The target is a putative Se/S carrier protein-like domain-containing protein from Bacillota, possibly a single domain of it: MCFYVSSVTNAMRGKAVLEQNRICSYISRSTDDTIKNGCGYCLLVTSDFEKAEALLRSVGIRIRGSKQMNDAL

The starting binder is an antibody Fv: VH: QVQLQQSGPELVRPGVSVKISCKGSGYTFTNYDMHWVKQSHAESLEWIGVIMILFDLTNYNQKFKDKATMTVDISSSTAYLELARLTSEDSAIYYCARAGPNGDYIAYWGQGTLVTVSS VL: DIVMTQTPKFLLVSAGDKVTITCKASQSISDLLTWYQQKPGQSPKLLIYYASTRAAGVPDRFTGSGYGTDFTFTISTVQAEDLAVYFCQQSHDFPGTFGGGTKVEIK

The site combines a helical face, running from Val8 to Gln20, with nearby loops and strands that carry Ser6, Ser7, Arg29, Cys39, Tyr41, Arg62 and Arg64. The heavy chain mainly covers the helix, while the light chain meets its first turns and the neighbouring surface.

Antibody residues are marked heavy or light, and unmarked residues belong to the target. Numbering is sequential along each chain, not by an antibody scheme. All structures and binding effects here are computed predictions, not measurements.

## Step 1: Light 32 and 92

What follows from light Leu32Met + His92Ile? The leucine rests against Ser6 and Ser7, while the histidine touches Cys39 and hydrogen-bonds to the backbones of Ser6 and Val8.

Predicted binding is improved, and this becomes the parent sequence. The methionine still meets Ser6. The isoleucine retains Cys39 and the Val8 bond, which needs only backbone atoms, and adds packing against Arg29. Light Asp31 gains a salt bridge to Arg64, and heavy Asp104 a bond to Ser6. The loops may settle better, though neither mutation can be credited alone.

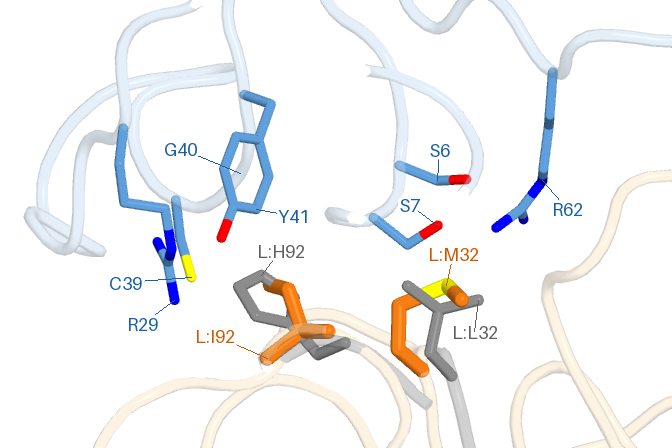
Light Leu32Met + His92Ile near Ser6, Arg29 and Cys39, with old side chains gray, new ones orange and target residues blue. These views use one predicted model apiece and draw its polar contacts as dashes; the discussion ignores those that don't recur across predictions.

## Step 2: Light 29 and 30

How does light Ile29Leu + Ser30Tyr fare, given that both old residues graze Cys39 and the serine also brushes Arg64?

It scores below the parent sequence. The tyrosine lies along Gly38, Cys39 and Gly40 and bonds to the Cys39 backbone, but the leucine makes no lasting contact and light Asp31 loses its salt bridge to Arg62. Accommodating the ring may displace the light loop.

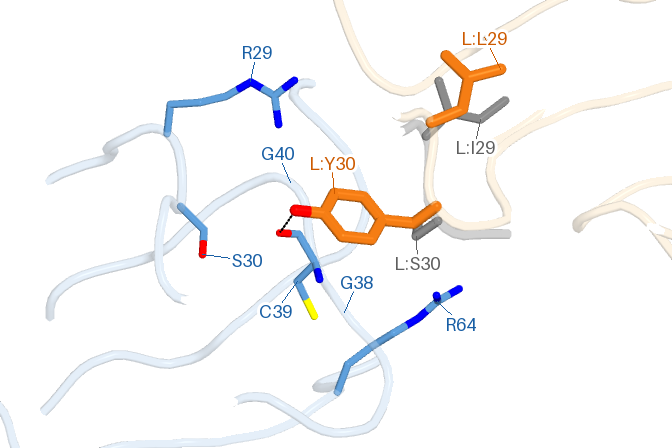
Light Ile29Leu + Ser30Tyr beside Gly38, Cys39, Gly40 and Arg64.

## Step 3: Light 30 and 93

What about light Ser30Tyr + Asp93Tyr? The serine hardly engages the target, whereas the aspartate forms a salt bridge with Arg29 and a hydrogen bond with Tyr41.

Predicted binding is sharply reduced. Light Tyr30 again covers Gly38 to Gly40, and light Asp31 again loses Arg62. Light Tyr93 contacts both old partners and hydrogen-bonds to Arg29, but a neutral ring probably cannot replace the charge pairing.

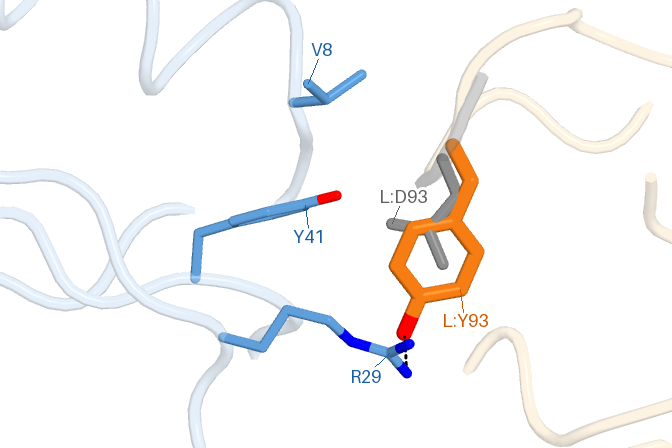
Light Asp93Tyr with Val8, Arg29 and Tyr41.

## Step 4: Light 29 and 30 again

Does light Ile29Tyr + Ser30Glu change matters where the old side chains only skim Cys39 and, for the serine, Arg64?

The predicted effect is strongly negative. The glutamate bonds to Ser6 and pairs with Arg64, yet the tyrosine finds no stable partner. Heavy Asn102 and heavy Asp104 lose bonds to Asn10 and Ser6, respectively. Light Ile29 may support the loop's shape, which would fit both replacements.

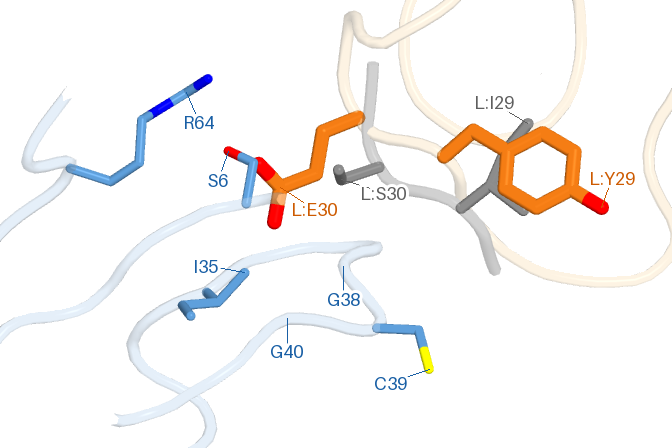
Light Ile29Tyr + Ser30Glu near Ser6, Cys39 and Arg64.

## Step 5: Heavy 101, light 31 and 93

What happens with heavy Pro101Leu + light Asp31Glu + light Asp93Gly? The proline brushes Arg13, light Asp31 pairs with Arg62 and Arg64, and light Asp93 holds Arg29 and Tyr41.

The variant underperforms in silico. The leucine reaches Gly60 and bonds to Arg13 through its backbone, and the glutamate preserves both salt bridges. Glycine gives up the bonds to Arg29 and Tyr41, the likeliest cost.

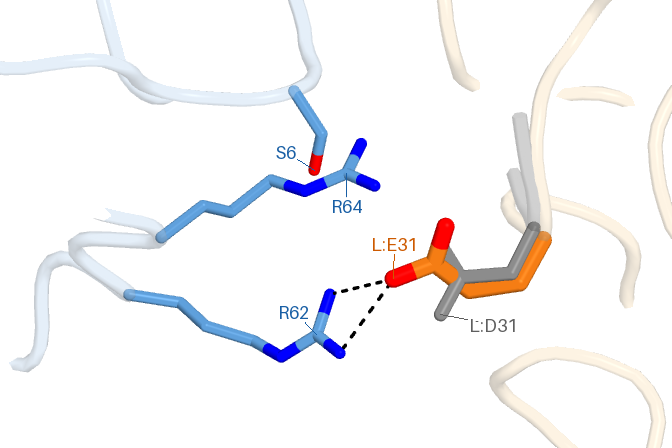
Light Asp31Glu with Ser6, Arg62 and Arg64.

## Step 6: Light 27, 31 and 32

Where does light Gln27Asn + Asp31Thr + Met32Phe lead? The glutamine grazes the target's Arg29 and Thr31, the aspartate bridges Arg62 and Arg64, and the methionine meets Ser6.

It scores far below the parent sequence. Phenylalanine keeps the Ser6 contact, but the other new residues hold nothing steadily, and light Tyr50 leaves Arg62. Removing an acid beside two arginines plausibly explains much of this.

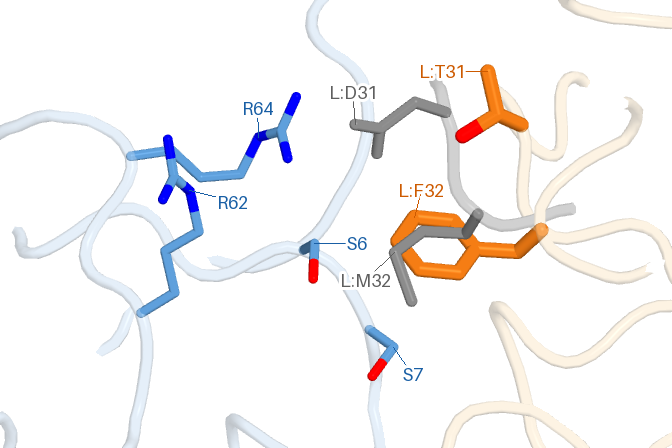
Light Asp31Thr + Met32Phe near Ser6, Ser7, Arg62 and Arg64.

## Step 7: Heavy 55, light 28 and 92

What comes of heavy Phe55Tyr + light Ser28Asn + light Ile92Trp? The phenylalanine covers Arg13, Ala16, Val17 and Gln20. The serine touches the target's Asp33 and Cys39, and the isoleucine meets Val8, Arg29 and Cys39.

Predicted binding is greatly reduced. The antibody cannot be placed reliably on the target, so no contacts can explain why. Crowding by tryptophan is only a guess.

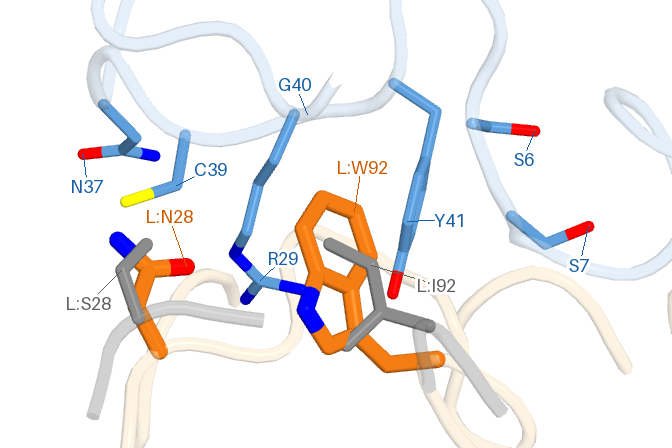
Light Ser28Asn + Ile92Trp with Ser6, Arg29, Cys39 and Tyr41.

## Step 8: Light 28 and 50

How do the charges of light Ser28Arg + Tyr50Asp compare with a serine against the target's Asp33 and Cys39 and a tyrosine against Arg62?

Predicted binding is essentially unchanged, and the parent sequence stays. The arginine pairs with the target's Asp33 and makes a backbone bond to Arg29. Arg62 pairs with the new aspartate and heavy Asp104 but releases light Asp31, so gains and losses may cancel.

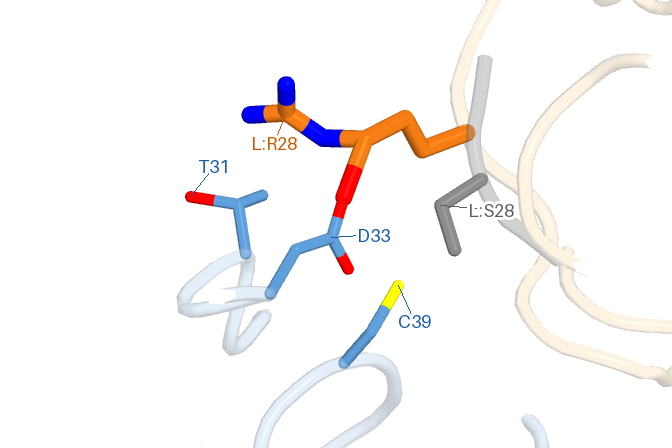
Light Ser28Arg beside the target's Thr31, Asp33 and Cys39.

## Step 9: Heavy 55 and light 93

What does heavy Phe55Tyr + light Asp93Met do, altering the ring on the helix and the acid that holds Arg29 and Tyr41?

The predicted effect is negative. Tyrosine covers the same helix residues, while methionine only skims the aspartate's partners. Although light Gln27 picks up a bond to Arg29, the missing salt bridge again seems the likely cause.

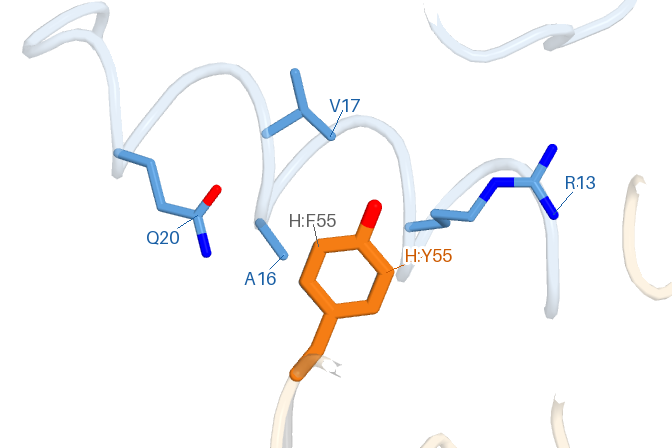
Heavy Phe55Tyr with Arg13, Ala16, Val17 and Gln20.

## Step 10: Light 50 and 94

Light Tyr50 leans on Arg62, and light Phe94 on Val8 and Met12. How does light Tyr50Trp + Phe94Glu compare?

This pair scores below the parent sequence. Tryptophan stays on Arg62. Glutamate keeps Val8 and bonds to Thr9 but loses Met12, and heavy Asp104 loses its Ser7 bond. A charge may suit this largely nonpolar patch less well than a ring.

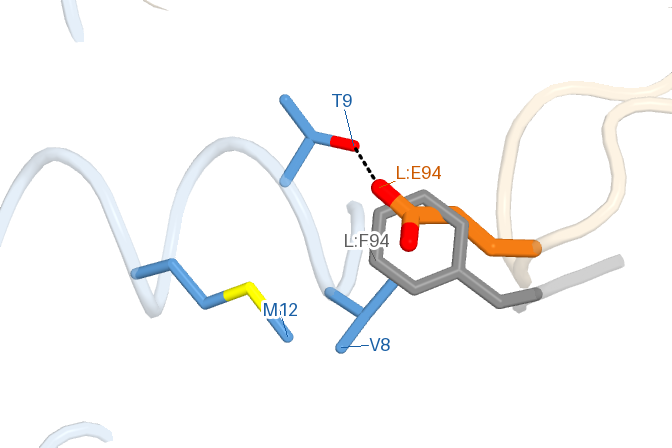
Light Phe94Glu beside Val8, Thr9 and Met12.

## Step 11: Heavy 102 and light 94

What results from heavy Asn102Asp + light Phe94Met? The asparagine's backbone bonds to Asn10 and Arg13, and the phenylalanine covers Val8 and Met12.

Predicted binding is reduced. The backbone bonds survive, and methionine touches Val8, Thr9 and Met12, so local contacts explain little. The cost may lie farther away, where heavy Phe55 loses Gln20 and light Asp31 loses Arg62.

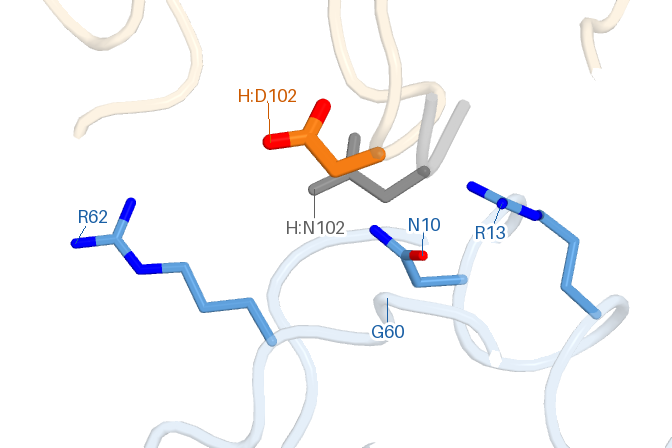
Heavy Asn102Asp near Asn10, Arg13, Gly60 and Arg62.

## Step 12: Heavy 59 and 103

Does heavy Asn59Ala + Gly103His matter, when the asparagine has no lasting target contact and the glycine merely brushes Thr9 and Arg13?

It outperforms the parent sequence in silico and replaces it. Histidine lies against Arg13 and hydrogen-bonds to it and to the Val59 backbone. Heavy Met52 gains Arg13, heavy Phe55 gains Val59, and heavy Asn102 bonds to the Gly60 backbone. A polar ring filling unused space is a plausible reason, though the alanine, still out of contact, could contribute indirectly.

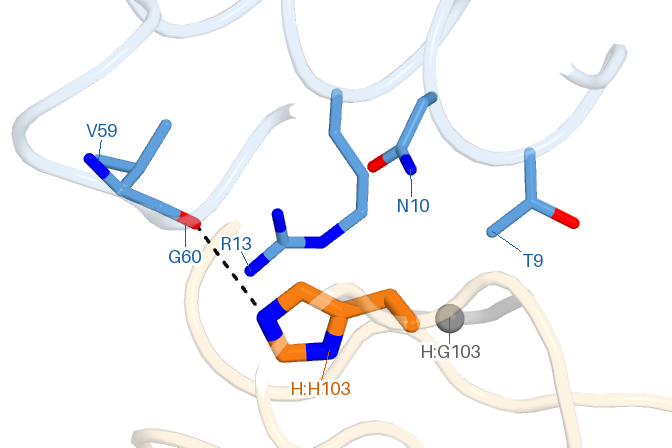
Heavy Gly103His with Thr9, Arg13, Val59 and Gly60.

## Step 13: Heavy 55 and light 28

What of heavy Phe55Thr + light Ser28Met? The ring now spans Arg13, Ala16, Val17, Gln20 and Val59, while the serine grazes Arg29 and Cys39.

The combination underperforms in silico. Methionine settles against Cys39, but threonine reaches only Ala16. It is probably too small to cover the helical face.

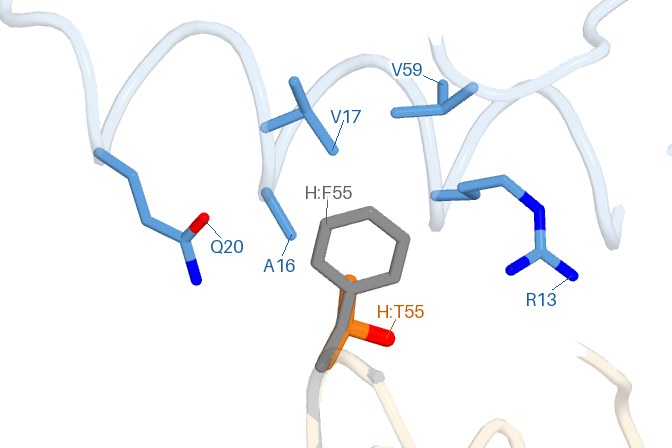
Heavy Phe55Thr near Arg13, Ala16, Val17, Gln20 and Val59.

## Step 14: Heavy 54 and light 94

How does the site respond to heavy Leu54Lys + light Phe94Arg? The leucine skims Val59, and the phenylalanine rests on Val8, Thr9 and Met12.

The predicted effect is negative. Lysine finds no steady partner, and arginine bonds to Thr9 but leaves Met12. Heavy Leu57 also loses Met12, and heavy His103 its Arg13 bond. Extra positive charge may be unwelcome near this arginine-rich site.

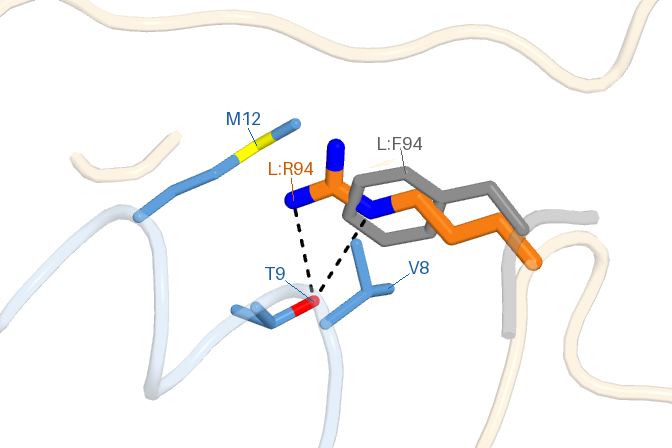
Light Phe94Arg with Val8, Thr9 and Met12.

## Step 15: Heavy 103 and light 50

What follows heavy His103Glu + light Tyr50Leu, replacing a histidine bonded to Arg13 and Val59 and a tyrosine lying against Arg62?

The variant scores below the parent sequence. Glutamate forms a salt bridge with Arg13 but drops the Val59 bond. Leucine hardly reaches Arg62, which also loses light Asp31. The new charge pair apparently does not repay the loss of the two rings.

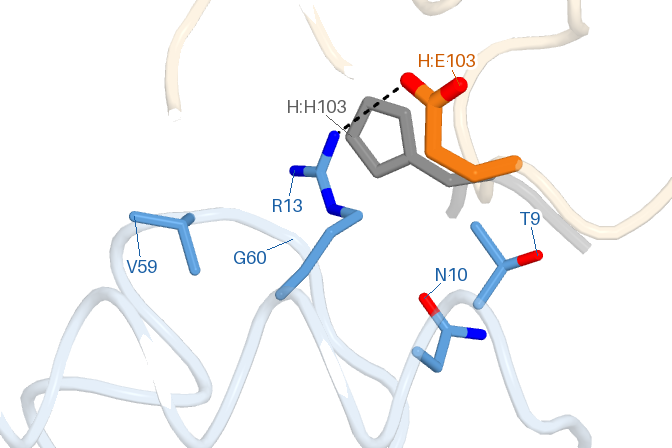
Heavy His103Glu beside Thr9, Arg13 and Val59.

## Step 16: Light 30, 91 and 94

How does light Ser30Gly + Ser91Pro + Phe94His fare? Light Ser30 now bonds to Arg64, light Ser91 brushes Ser7, and the phenylalanine covers Val8, Thr9 and Met12.

Predicted binding is improved, and all three mutations enter the parent sequence. Histidine keeps a ring against Val8 and Thr9 and hydrogen-bonds to Thr9. Glycine and proline scarcely touch the target but may reshape their loops, and light Ser28 gains a backbone bond to Arg29. Contacts with Met12, Val59 and Ser6 are also lost, so the explanation is partial and no mutation is isolated.

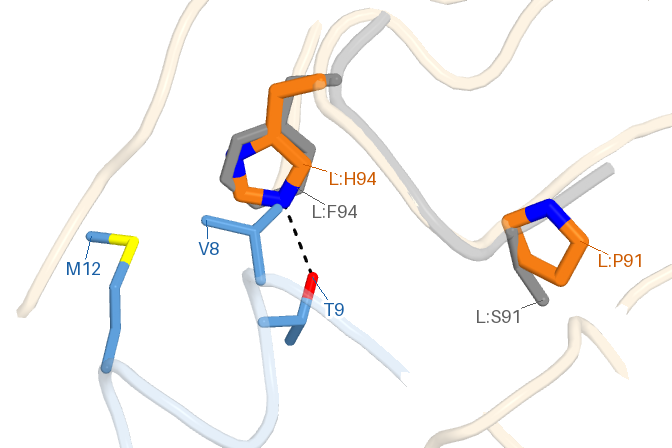
Light Ser91Pro + Phe94His near Val8, Thr9 and Met12.

## Step 17: Heavy 52 and 103

What does heavy Met52Tyr + His103Asp bring? The methionine contacts Thr9, Met12 and Arg13, and the histidine both leans on and bonds to Arg13.

It underperforms in silico by a wide margin. Tyrosine keeps the same neighbours and aspartate pairs with Arg13, but heavy Phe55 loses Val59 and light His94 loses its packing against Thr9. An acid may again be a poor substitute for the ring, or tyrosine may crowd the helix.

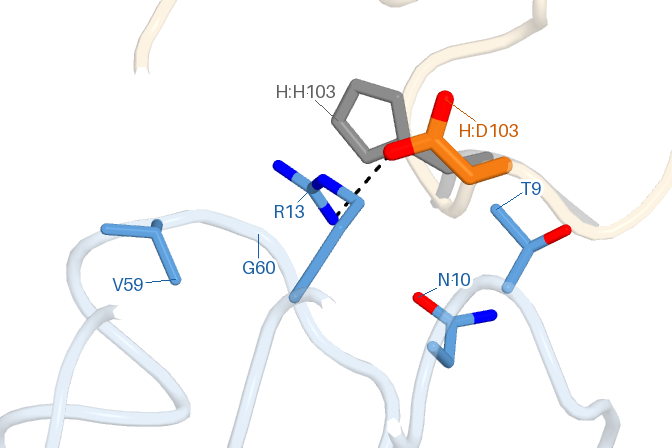
Heavy His103Asp with Thr9, Asn10, Arg13 and Val59.

## What the predictions favor

The best design comes from step 16 and scores far above the start. It carries heavy Asn59Ala + Gly103His and light Ser30Gly + Leu32Met + Ser91Pro + His92Ile + Phe94His: VH: QVQLQQSGPELVRPGVSVKISCKGSGYTFTNYDMHWVKQSHAESLEWIGVIMILFDLTAYNQKFKDKATMTVDISSSTAYLELARLTSEDSAIYYCARAGPNHDYIAYWGQGTLVTVSS VL: DIVMTQTPKFLLVSAGDKVTITCKASQSIGDMLTWYQQKPGQSPKLLIYYASTRAAGVPDRFTGSGYGTDFTFTISTVQAEDLAVYFCQQPIDHPGTFGGGTKVEIK

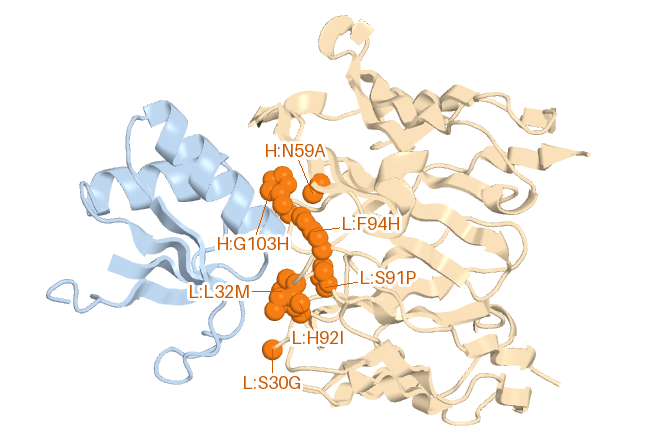
The final complex, with the target pale blue, the binder pale orange and side chains that differ from the start as orange spheres.

Because mutations come in groups, preferences at single positions are inferences. On the helix, the predictions favor broad nonpolar cover from heavy Met52 and heavy Phe55, with Arg13 held between an acid, heavy Asp33, and a polar ring, heavy His103. Heavy Asp104 supplies hydrogen bonds to Ser7 and Asn10. Beside Val8 and Thr9, they favor a ring at light 94 and a moderately sized hydrophobic residue at light 92, whose backbone bonds to Val8.

They also favor keeping acids at light 93 for Arg29 and light 31 for Arg64, a partner for Arg62 at light 50, isoleucine at light 29 and a small residue at light 30. They disfavor shrinking heavy 55, charging light 94 or placing an acid at heavy 103. Even among so many arginines, a new salt bridge is no guarantee of better predicted binding when it costs existing contacts.